Interviewer: A tyrosine on a loop of the target, a DUF4154 domain-containing protein from Vibrio, sits where the second and third helices of a 77-residue minibinder converge.

The target reads: MRQSRLSAKLLCRVALFWGVYCLAAPAWPKYSDEDLKAVYLYRFASLADWQSTPLAQQKTRYCGEFNSVIAERLKAIVETQPDAATFSYLEEVDPQESCHLVFVESNPQTALPTLQLRYPHALLVGNGEKFVRLGGMIAFIKVNNRILPLISRKHVEPSQIRLRAQLLSIAQLYEEPTQ

The starting binder reads: NEEEEEEIEERMRRRIRRLIREVIRRLAERARRGRHDFRDYFMRYLVQIADEIEDMDERELEQAIQLLEAMLWALED

Predicted structure:
Amino acid sequence: MRQSRLSAKLLCRVALFWGVYCLAAPAWPKYSDEDLKAVYLYRFASLADWQSTPLAQQKTRYCGEFNSVIAERLKAIVETQPDAATFSYLEEVDPQESCHLVFVESNPQTALPTLQLRYPHALLVGNGEKFVRLGGMIAFIKVNNRILPLISRKHVEPSQIRLRAQLLSIAQLYEEPTQ
Amino acid sequence: NEEEEEEIEERMRRRIRRLIREVIRRLAERARRGRHDFRDYFMRYLVQIADEIEDMDERELEQAIQLLEAMLWALED
Repeated sequence: MRQSRLSAKLLCRVALFWGVYCLAAPAWPKYSDEDLKAVYLYRFASLADWQSTPLAQQKTRYCGEFNSVIAERLKAIVETQPDAATFSYLEEVDPQESCHLVFVESNPQTALPTLQLRYPHALLVGNGEKFVRLGGMIAFIKVNNRILPLISRKHVEPSQIRLRAQLLSIAQLYEEPTQ
Repeated sequence: NEEEEEEIEERMRRRIRRLIREVIRRLAERARRGRHDFRDYFMRYLVQIADEIEDMDERELEQAIQLLEAMLWALED
């Protein structure tokens, strides 16, 4: 009598049992910084005004990178209100189309010059003070273990986007070092 | 001290319960005006926070407060 036959039958039954449990696993992990940032990103564009730009009267387009967890969370929010806004992966935006908000996690030194040229009327959003220092408009920073938007009003001005006071009220304002 | 830390955490839990009620209130007010954005998305997190609140450590309590405050901000008109 080979013991391997009994072990194989037991392992097969256990695998089938646990396979059912795995298929029933919750869809979402615990709430995280990515969820918070996605809520912020969605609201940023709703608290901005493109009336003075060529994007006026257009349905809001959020754009994010492939493989960004934050962008996937934002996509999920945007898709609950398809009449108000759309989401596009930045890698798939047609050359003739634009974005109202662009969120990137790639290196700001290499990404920002291209984005600024390509999307002169988009809110350019990233992570970390370096993103804003190098010309980005809004970045998520952590202050006393809280995530806050850091906003450079100077960097927003060329885009002709106007930010509502409600957004500015929760933000830290970026000030460039004086000479 | 341990007694002071327990008081801080209990204050945070009371704050979280108030924030949850306010988020629900604002969602209901928006629904009466025909606005249903965020509702299903936020409700998942509200249920999860309510289920876990008694077992959260101080860091988790801080994260929950921050998320709830962002939800309230996002629901402002």

How do they meet?

Designer: That tyrosine is the target's Tyr31. Elsewhere, binder Trp73 nestles among target Tyr40, Arg43, Phe44, Leu47, Leu167 and Ile170, while binder Phe38 lies against target Tyr42 and Ile77. All structures and binding changes here are computed predictions, not observations.

Interviewer: Each variant is built on the best design so far, the incumbent, and compared with it. What does Asp55 to Glu do in the binder's second helix?

Designer: Predicted binding is essentially unchanged, so the starting design stays. Neither acidic side chain keeps in touch with the target.

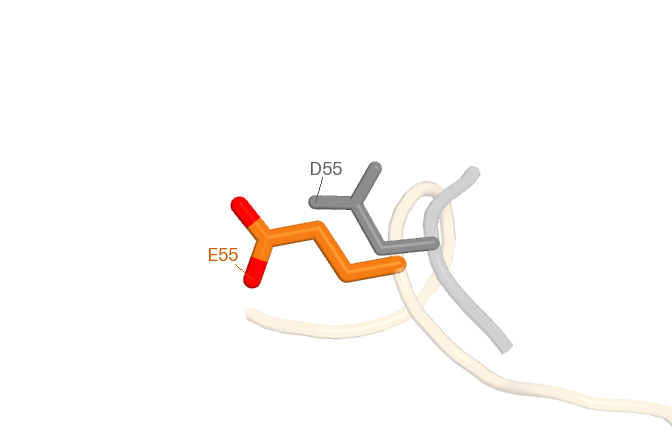
Asp55 to Glu, with the old side chain gray and the new one orange; target residues, blue in close-ups, are too distant to appear here. These views use one predicted model apiece and draw its polar contacts as dashes; the description keeps to bonds found in a majority of the models.

Interviewer: And Leu67 to Phe, in the third helix?

Designer: That brings a predicted gain and becomes the incumbent. Leucine touches target Tyr31, while phenylalanine also reaches Asp35 and Leu36. The broader ring probably fills space that leucine leaves open.

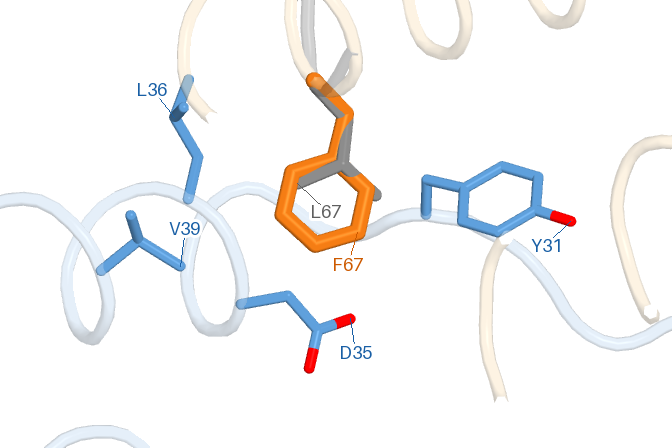
Leu67 to Phe, with the old binder overlaid on the new pose, beside target Tyr31, Asp35, Leu36 and Val39.

Interviewer: What about Ile24 to Glu, Tyr41 to Val and Ala74 to Leu, one in each helix?

Designer: Together they give a predicted gain, and all are carried forward. Position 24 stays off the interface. Position 41 trades target Ile77 for Ala76 and Thr80. Position 74 gives up a backbone hydrogen bond to target Arg43 and settles against Val39 and Tyr42. The binder's loop also picks up hydrogen bonds to target Thr80 and Gln81. Better nonpolar coverage may help, but no single swap can take the credit.

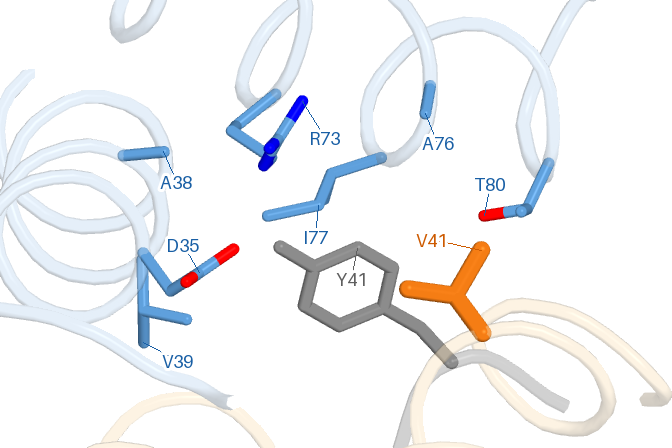
Tyr41 to Val, near target residues including Ala76, Ile77 and Thr80.

Interviewer: How does Phe38 to Arg fare, in the loop before the second helix?

Designer: The predicted loss is large, so Phe38 stays. Its ring rests on target Tyr42, Ile77 and Gln81, a mostly nonpolar patch that probably suits a charge poorly. The variant cannot be placed reliably on the target, so arginine's contacts are unknown.

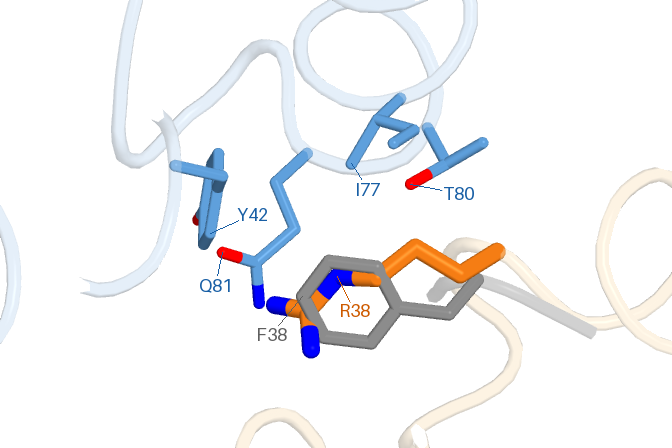
Phe38 to Arg, overlaid on the earlier pose, with target Tyr42, Ile77, Thr80 and Gln81.

Interviewer: What happens with Gln63 to Lys, in the third helix?

Designer: It is a predicted tie, and the incumbent stands. Glutamine touches target Tyr31 and hydrogen-bonds to Asp33, whereas lysine makes a salt bridge to Asp33. Other binder residues lose contact with target Tyr31 and Val39, which may cancel any benefit from the charge pair.

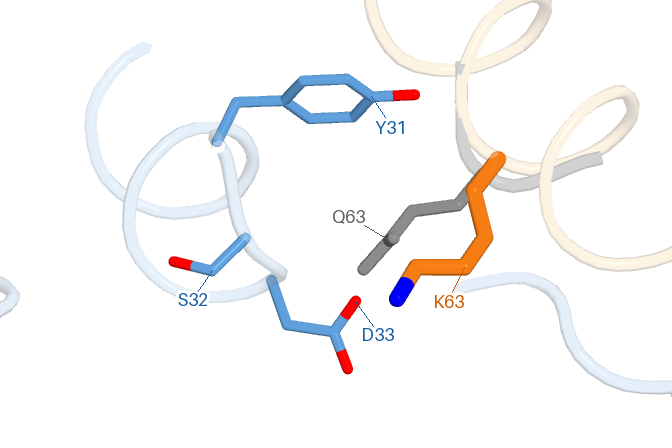
Gln63 to Lys, beside target Tyr31, Ser32 and Asp33.

Interviewer: Suppose Arg35 to Ser in the loop comes with Ala64 to Phe and Trp73 to Val in the third helix?

Designer: A large predicted loss follows, and none is kept. Of tryptophan's pocket, valine reaches only target Leu47 and Ile170. Position 64 moves from target Tyr31 to Arg146, position 35 loses a faint touch on target Gln81, and the binder shifts. An underfilled pocket is a plausible cause, though the swaps are not separated.

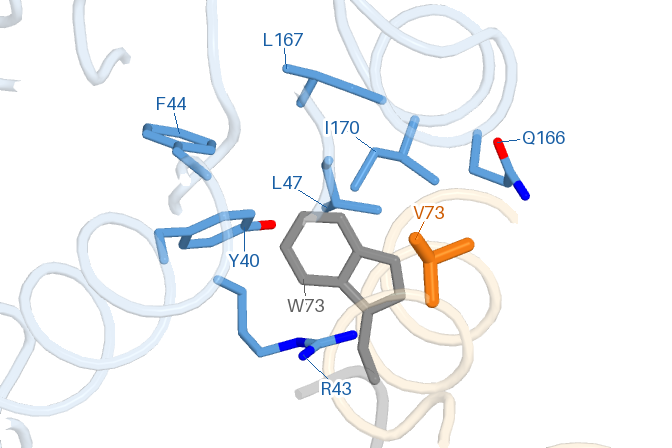
Trp73 to Val, among target Tyr40, Arg43, Phe44, Leu47, Leu167 and Ile170.

Interviewer: And Arg44 to Pro, in the second helix?

Designer: Modelled binding hardly moves, so arginine remains. Neither residue holds a lasting target contact, and a backbone hydrogen bond to target Thr80 simply passes from binder Phe38 to Asp37. Proline often disrupts helices but seems tolerated here.

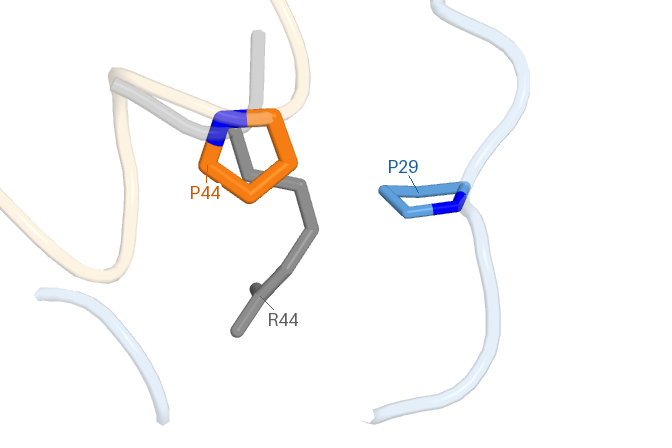
Arg44 to Pro, near target Pro29.

Interviewer: What does Glu62 to Ala do in the third helix?

Designer: Neither gain nor loss is predicted, and the incumbent holds. Glutamate only grazes target Asn145, so alanine apparently gives up little by losing that contact.

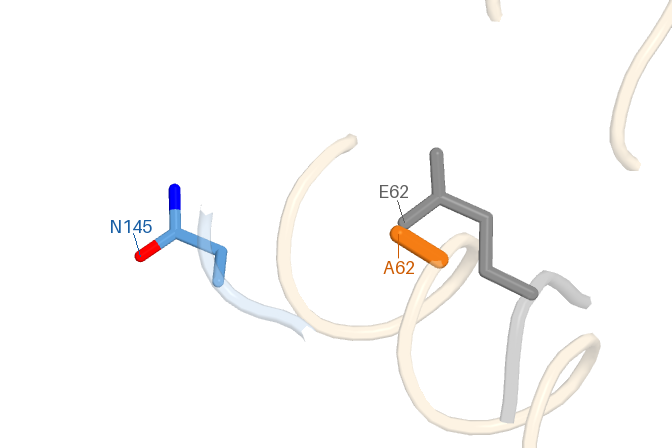
Glu62 to Ala, near target Asn145.

Interviewer: A turn along that helix, how about Gln66 to Tyr?

Designer: It is set aside with a large predicted loss. Glutamine fits against target Leu36, Arg146 and Ile147, hydrogen-bonding to Tyr40 and the Ile147 backbone. Tyrosine keeps the backbone bond but loses the Tyr40 bond and the packing against Ile147. The binder's loop also loses its bonds to target Thr80 and Gln81, suggesting that the bulky ring disturbs the wider fit.

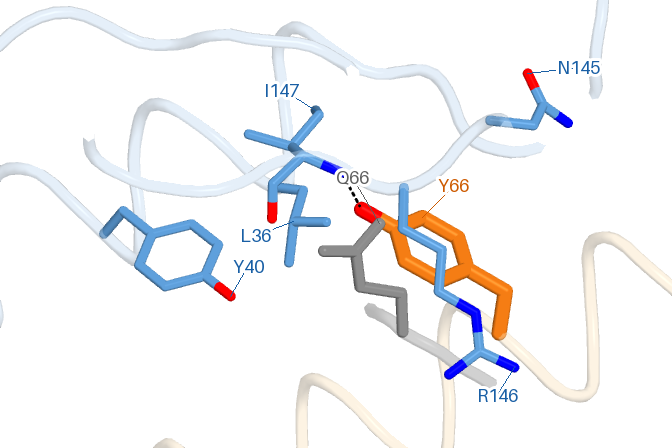
Gln66 to Tyr, with target Leu36, Tyr40, Asn145, Arg146 and Ile147.

Interviewer: What if Tyr45 to Phe and Glu52 to Asp, in the second helix, join Gln63 to Lys?

Designer: The combination shows a predicted loss and is dropped. Without its hydroxyl, position 45 cannot hydrogen-bond to target Asp35, although the ring touches Asp35 and Tyr31. Binder Asp52 keeps the salt bridge to target Lys30 but not the packing, and binder Lys63 again pairs with target Asp33. Binder Gln66 also loses its bond to target Tyr40. Since Lys63 alone is neutral, the other swaps or their combined effect seem responsible.

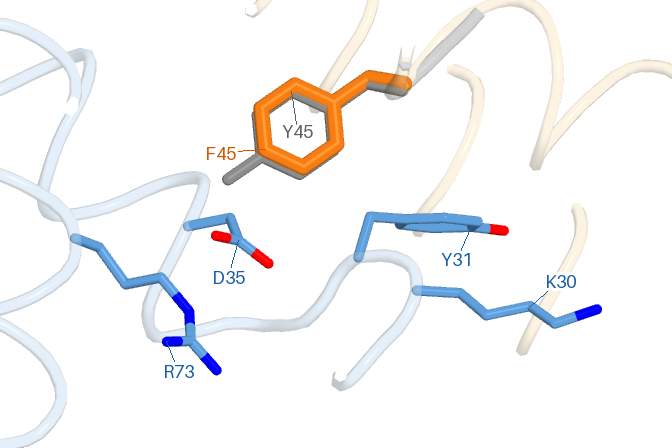
Tyr45 to Phe, with target Lys30, Tyr31, Asp35 and Arg73.

Interviewer: And Met71 to Ile, in the third helix?

Designer: A predicted gain makes this the new incumbent. Both side chains merely brush target Val39, so the local contacts do not explain it. Elsewhere, binder Val41 and Phe42 gain contact with target Ile77, and binder Arg35 pairs with target Asp83, while loop bonds to target Thr80 and Gln81 go. The branched side chain may subtly alter how the helices sit.

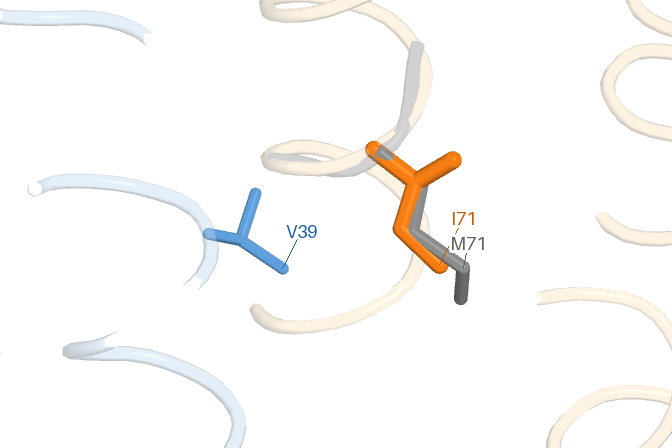
Met71 to Ile, beside target Val39.

Interviewer: Back in the loop, what comes of His36 to Gln?

Designer: The prediction is level, so histidine stays. Both residues touch target Gln81, but only histidine hydrogen-bonds to it. A new backbone bond from binder Asp37 to that glutamine may offset this and the loss of binder Arg35's salt bridge.

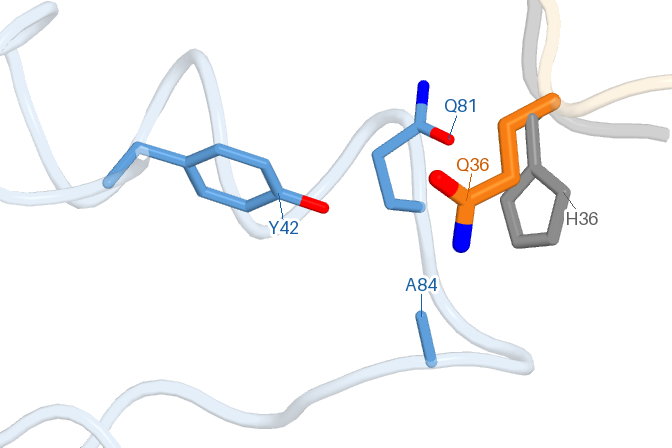
His36 to Gln, with target Tyr42, Gln81 and Ala84.

Interviewer: How do Phe38 to Ala, Gln48 to Lys in the second helix, and Gln66 to Met fare together?

Designer: They produce a large predicted loss and are discarded. Alanine leaves target Tyr42 and only skims Ile77, Thr80 and Gln81. Lysine touches target Pro29 but lacks glutamine's hydrogen bond to its backbone. Methionine lies against target Asn145 and Arg146, without the bond to the Ile147 backbone. Each swap removes something, so the blame cannot be assigned.

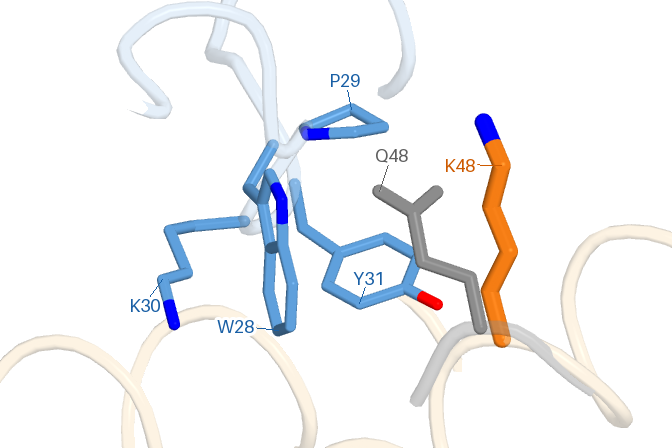
Gln48 to Lys, beside target Trp28, Pro29, Lys30 and Tyr31.

Interviewer: What about Gln63 to Thr?

Designer: Here a loss is predicted, and glutamine is retained. Threonine still touches target Tyr31, but the backbone hydrogen bond to it disappears, as does binder Arg35's salt bridge. Given that lysine is tolerated, this position may prefer a long, flexible side chain to a short, branched one less suited to a helix.

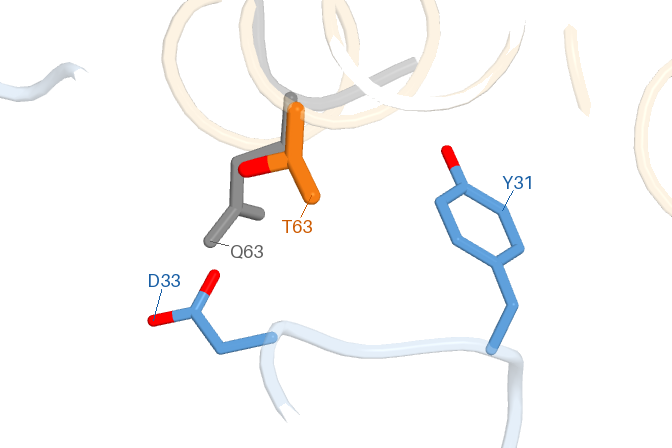
Gln63 to Thr, with target Tyr31 and Asp33.

Interviewer: And Phe38 to Leu with Asp40 to Glu, early in the second helix, and Phe67 to Trp?

Designer: The incumbent stays, as the predicted loss is large. Leucine holds target Tyr42 but not Ile77 or Gln81. Tryptophan keeps target Tyr31 and Leu36 but loses Asp35 and Val39. Either acid at position 40 just grazes target Thr80. Shape appears to matter as well as hydrophobicity, though neither phenylalanine swap is isolated.

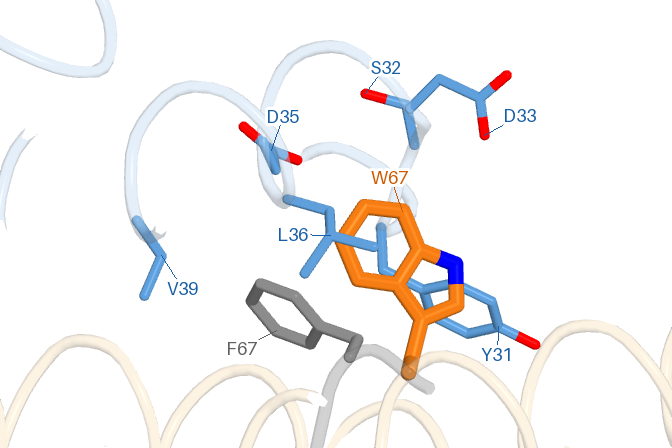
Phe67 to Trp, near target residues including Tyr31, Asp35, Leu36 and Val39.

Interviewer: What does Asp40 to Pro do?

Designer: It makes no clear difference to predicted binding and is not adopted. The faint contact with target Thr80 goes, along with binder Arg35's salt bridge. Proline is often accommodated near the start of a helix, which may apply here.

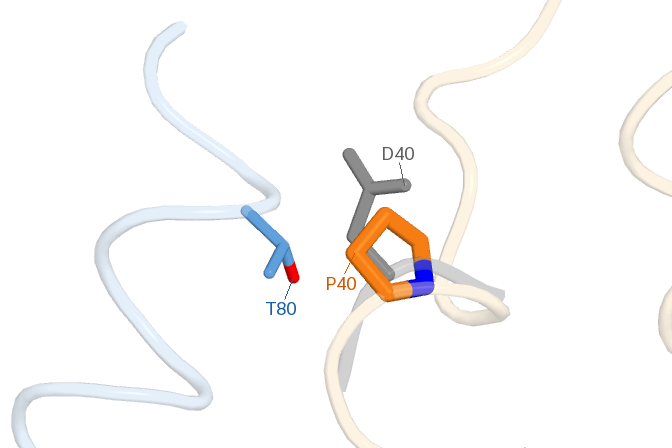
Asp40 to Pro, beside target Thr80.

Interviewer: How about Ala28 to Glu, in the first helix?

Designer: Computed binding stays about the same, and alanine remains. Neither residue engages the target, so the added charge presumably has little to act on.

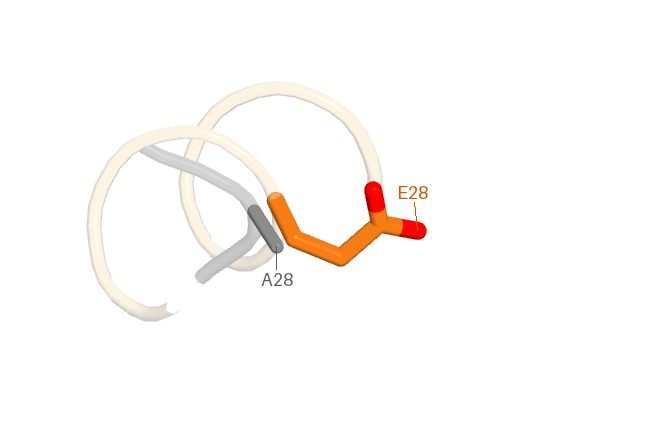
Ala28 to Glu, with no target residue near enough to draw.

Interviewer: And Asp40 to Leu, Phe42 to Asp and Tyr45 to Arg, all in the second helix?

Designer: A large predicted loss rules them out. No dependable bound arrangement emerges, so only the old contacts offer clues. Binder Asp40 is peripheral, but Phe42 covers target Val39 and Ile77, and binder Tyr45 hydrogen-bonds to target Asp35. Putting an acid on that nonpolar patch is probably costly, though any of the swaps could contribute.

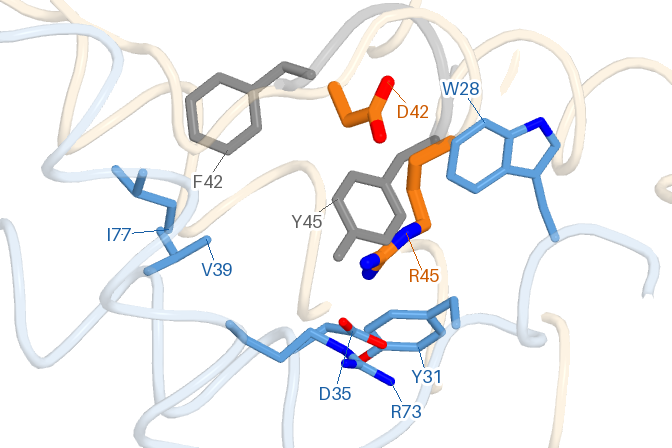
Tyr45 to Arg and Phe42 to Asp, overlaid on the earlier pose, with target residues including Tyr31, Asp35, Val39 and Ile77.

Interviewer: Which design comes out best overall?

Designer: The one carrying Ile24 to Glu, Tyr41 to Val, Leu67 to Phe, Met71 to Ile and Ala74 to Leu. It shows a large predicted gain over the start, with a confidently modelled interface.

Its sequence is: NEEEEEEIEERMRRRIRRLIREVERRLAERARRGRHDFRDVFMRYLVQIADEIEDMDERELEQAIQFLEAILWLLED

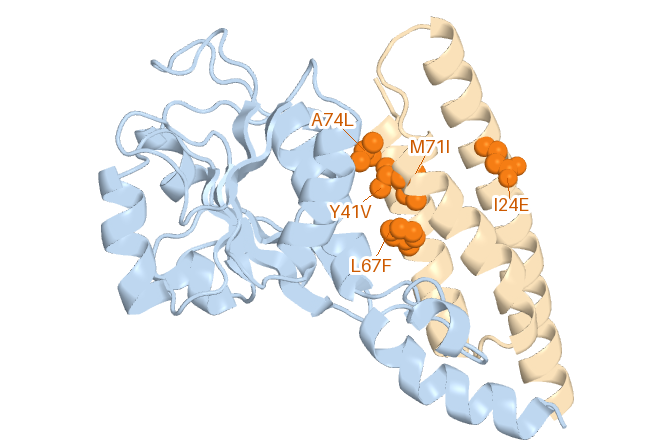
The final complex, with the target pale blue, the binder pale orange and side chains that differ from the start as orange spheres.

Interviewer: So what does this target want from a binder?

Designer: The predictions favor well-fitted nonpolar side chains. Single swaps support phenylalanine at binder position 38, against target Tyr42 and Ile77, and at 67, against target Tyr31 and Leu36, as well as isoleucine at 71. Combined swaps suggest, less directly, tryptophan at 73 for the pocket around target Phe44, with valine at 41, phenylalanine at 42 and leucine at 74 covering the surface around target Val39 and Ile77.

Around these, they favor specific polar partners: glutamine at 66 by the target's Ile147 backbone, a long side chain at 63, and probably tyrosine at 45 for target Asp35. They disfavor charges on the nonpolar patches, shrinking the aromatic anchors, a bulky ring at 66 and threonine at 63. Lone swaps at outlying positions such as 28, 44, 55 and 62 leave predicted binding much as it is.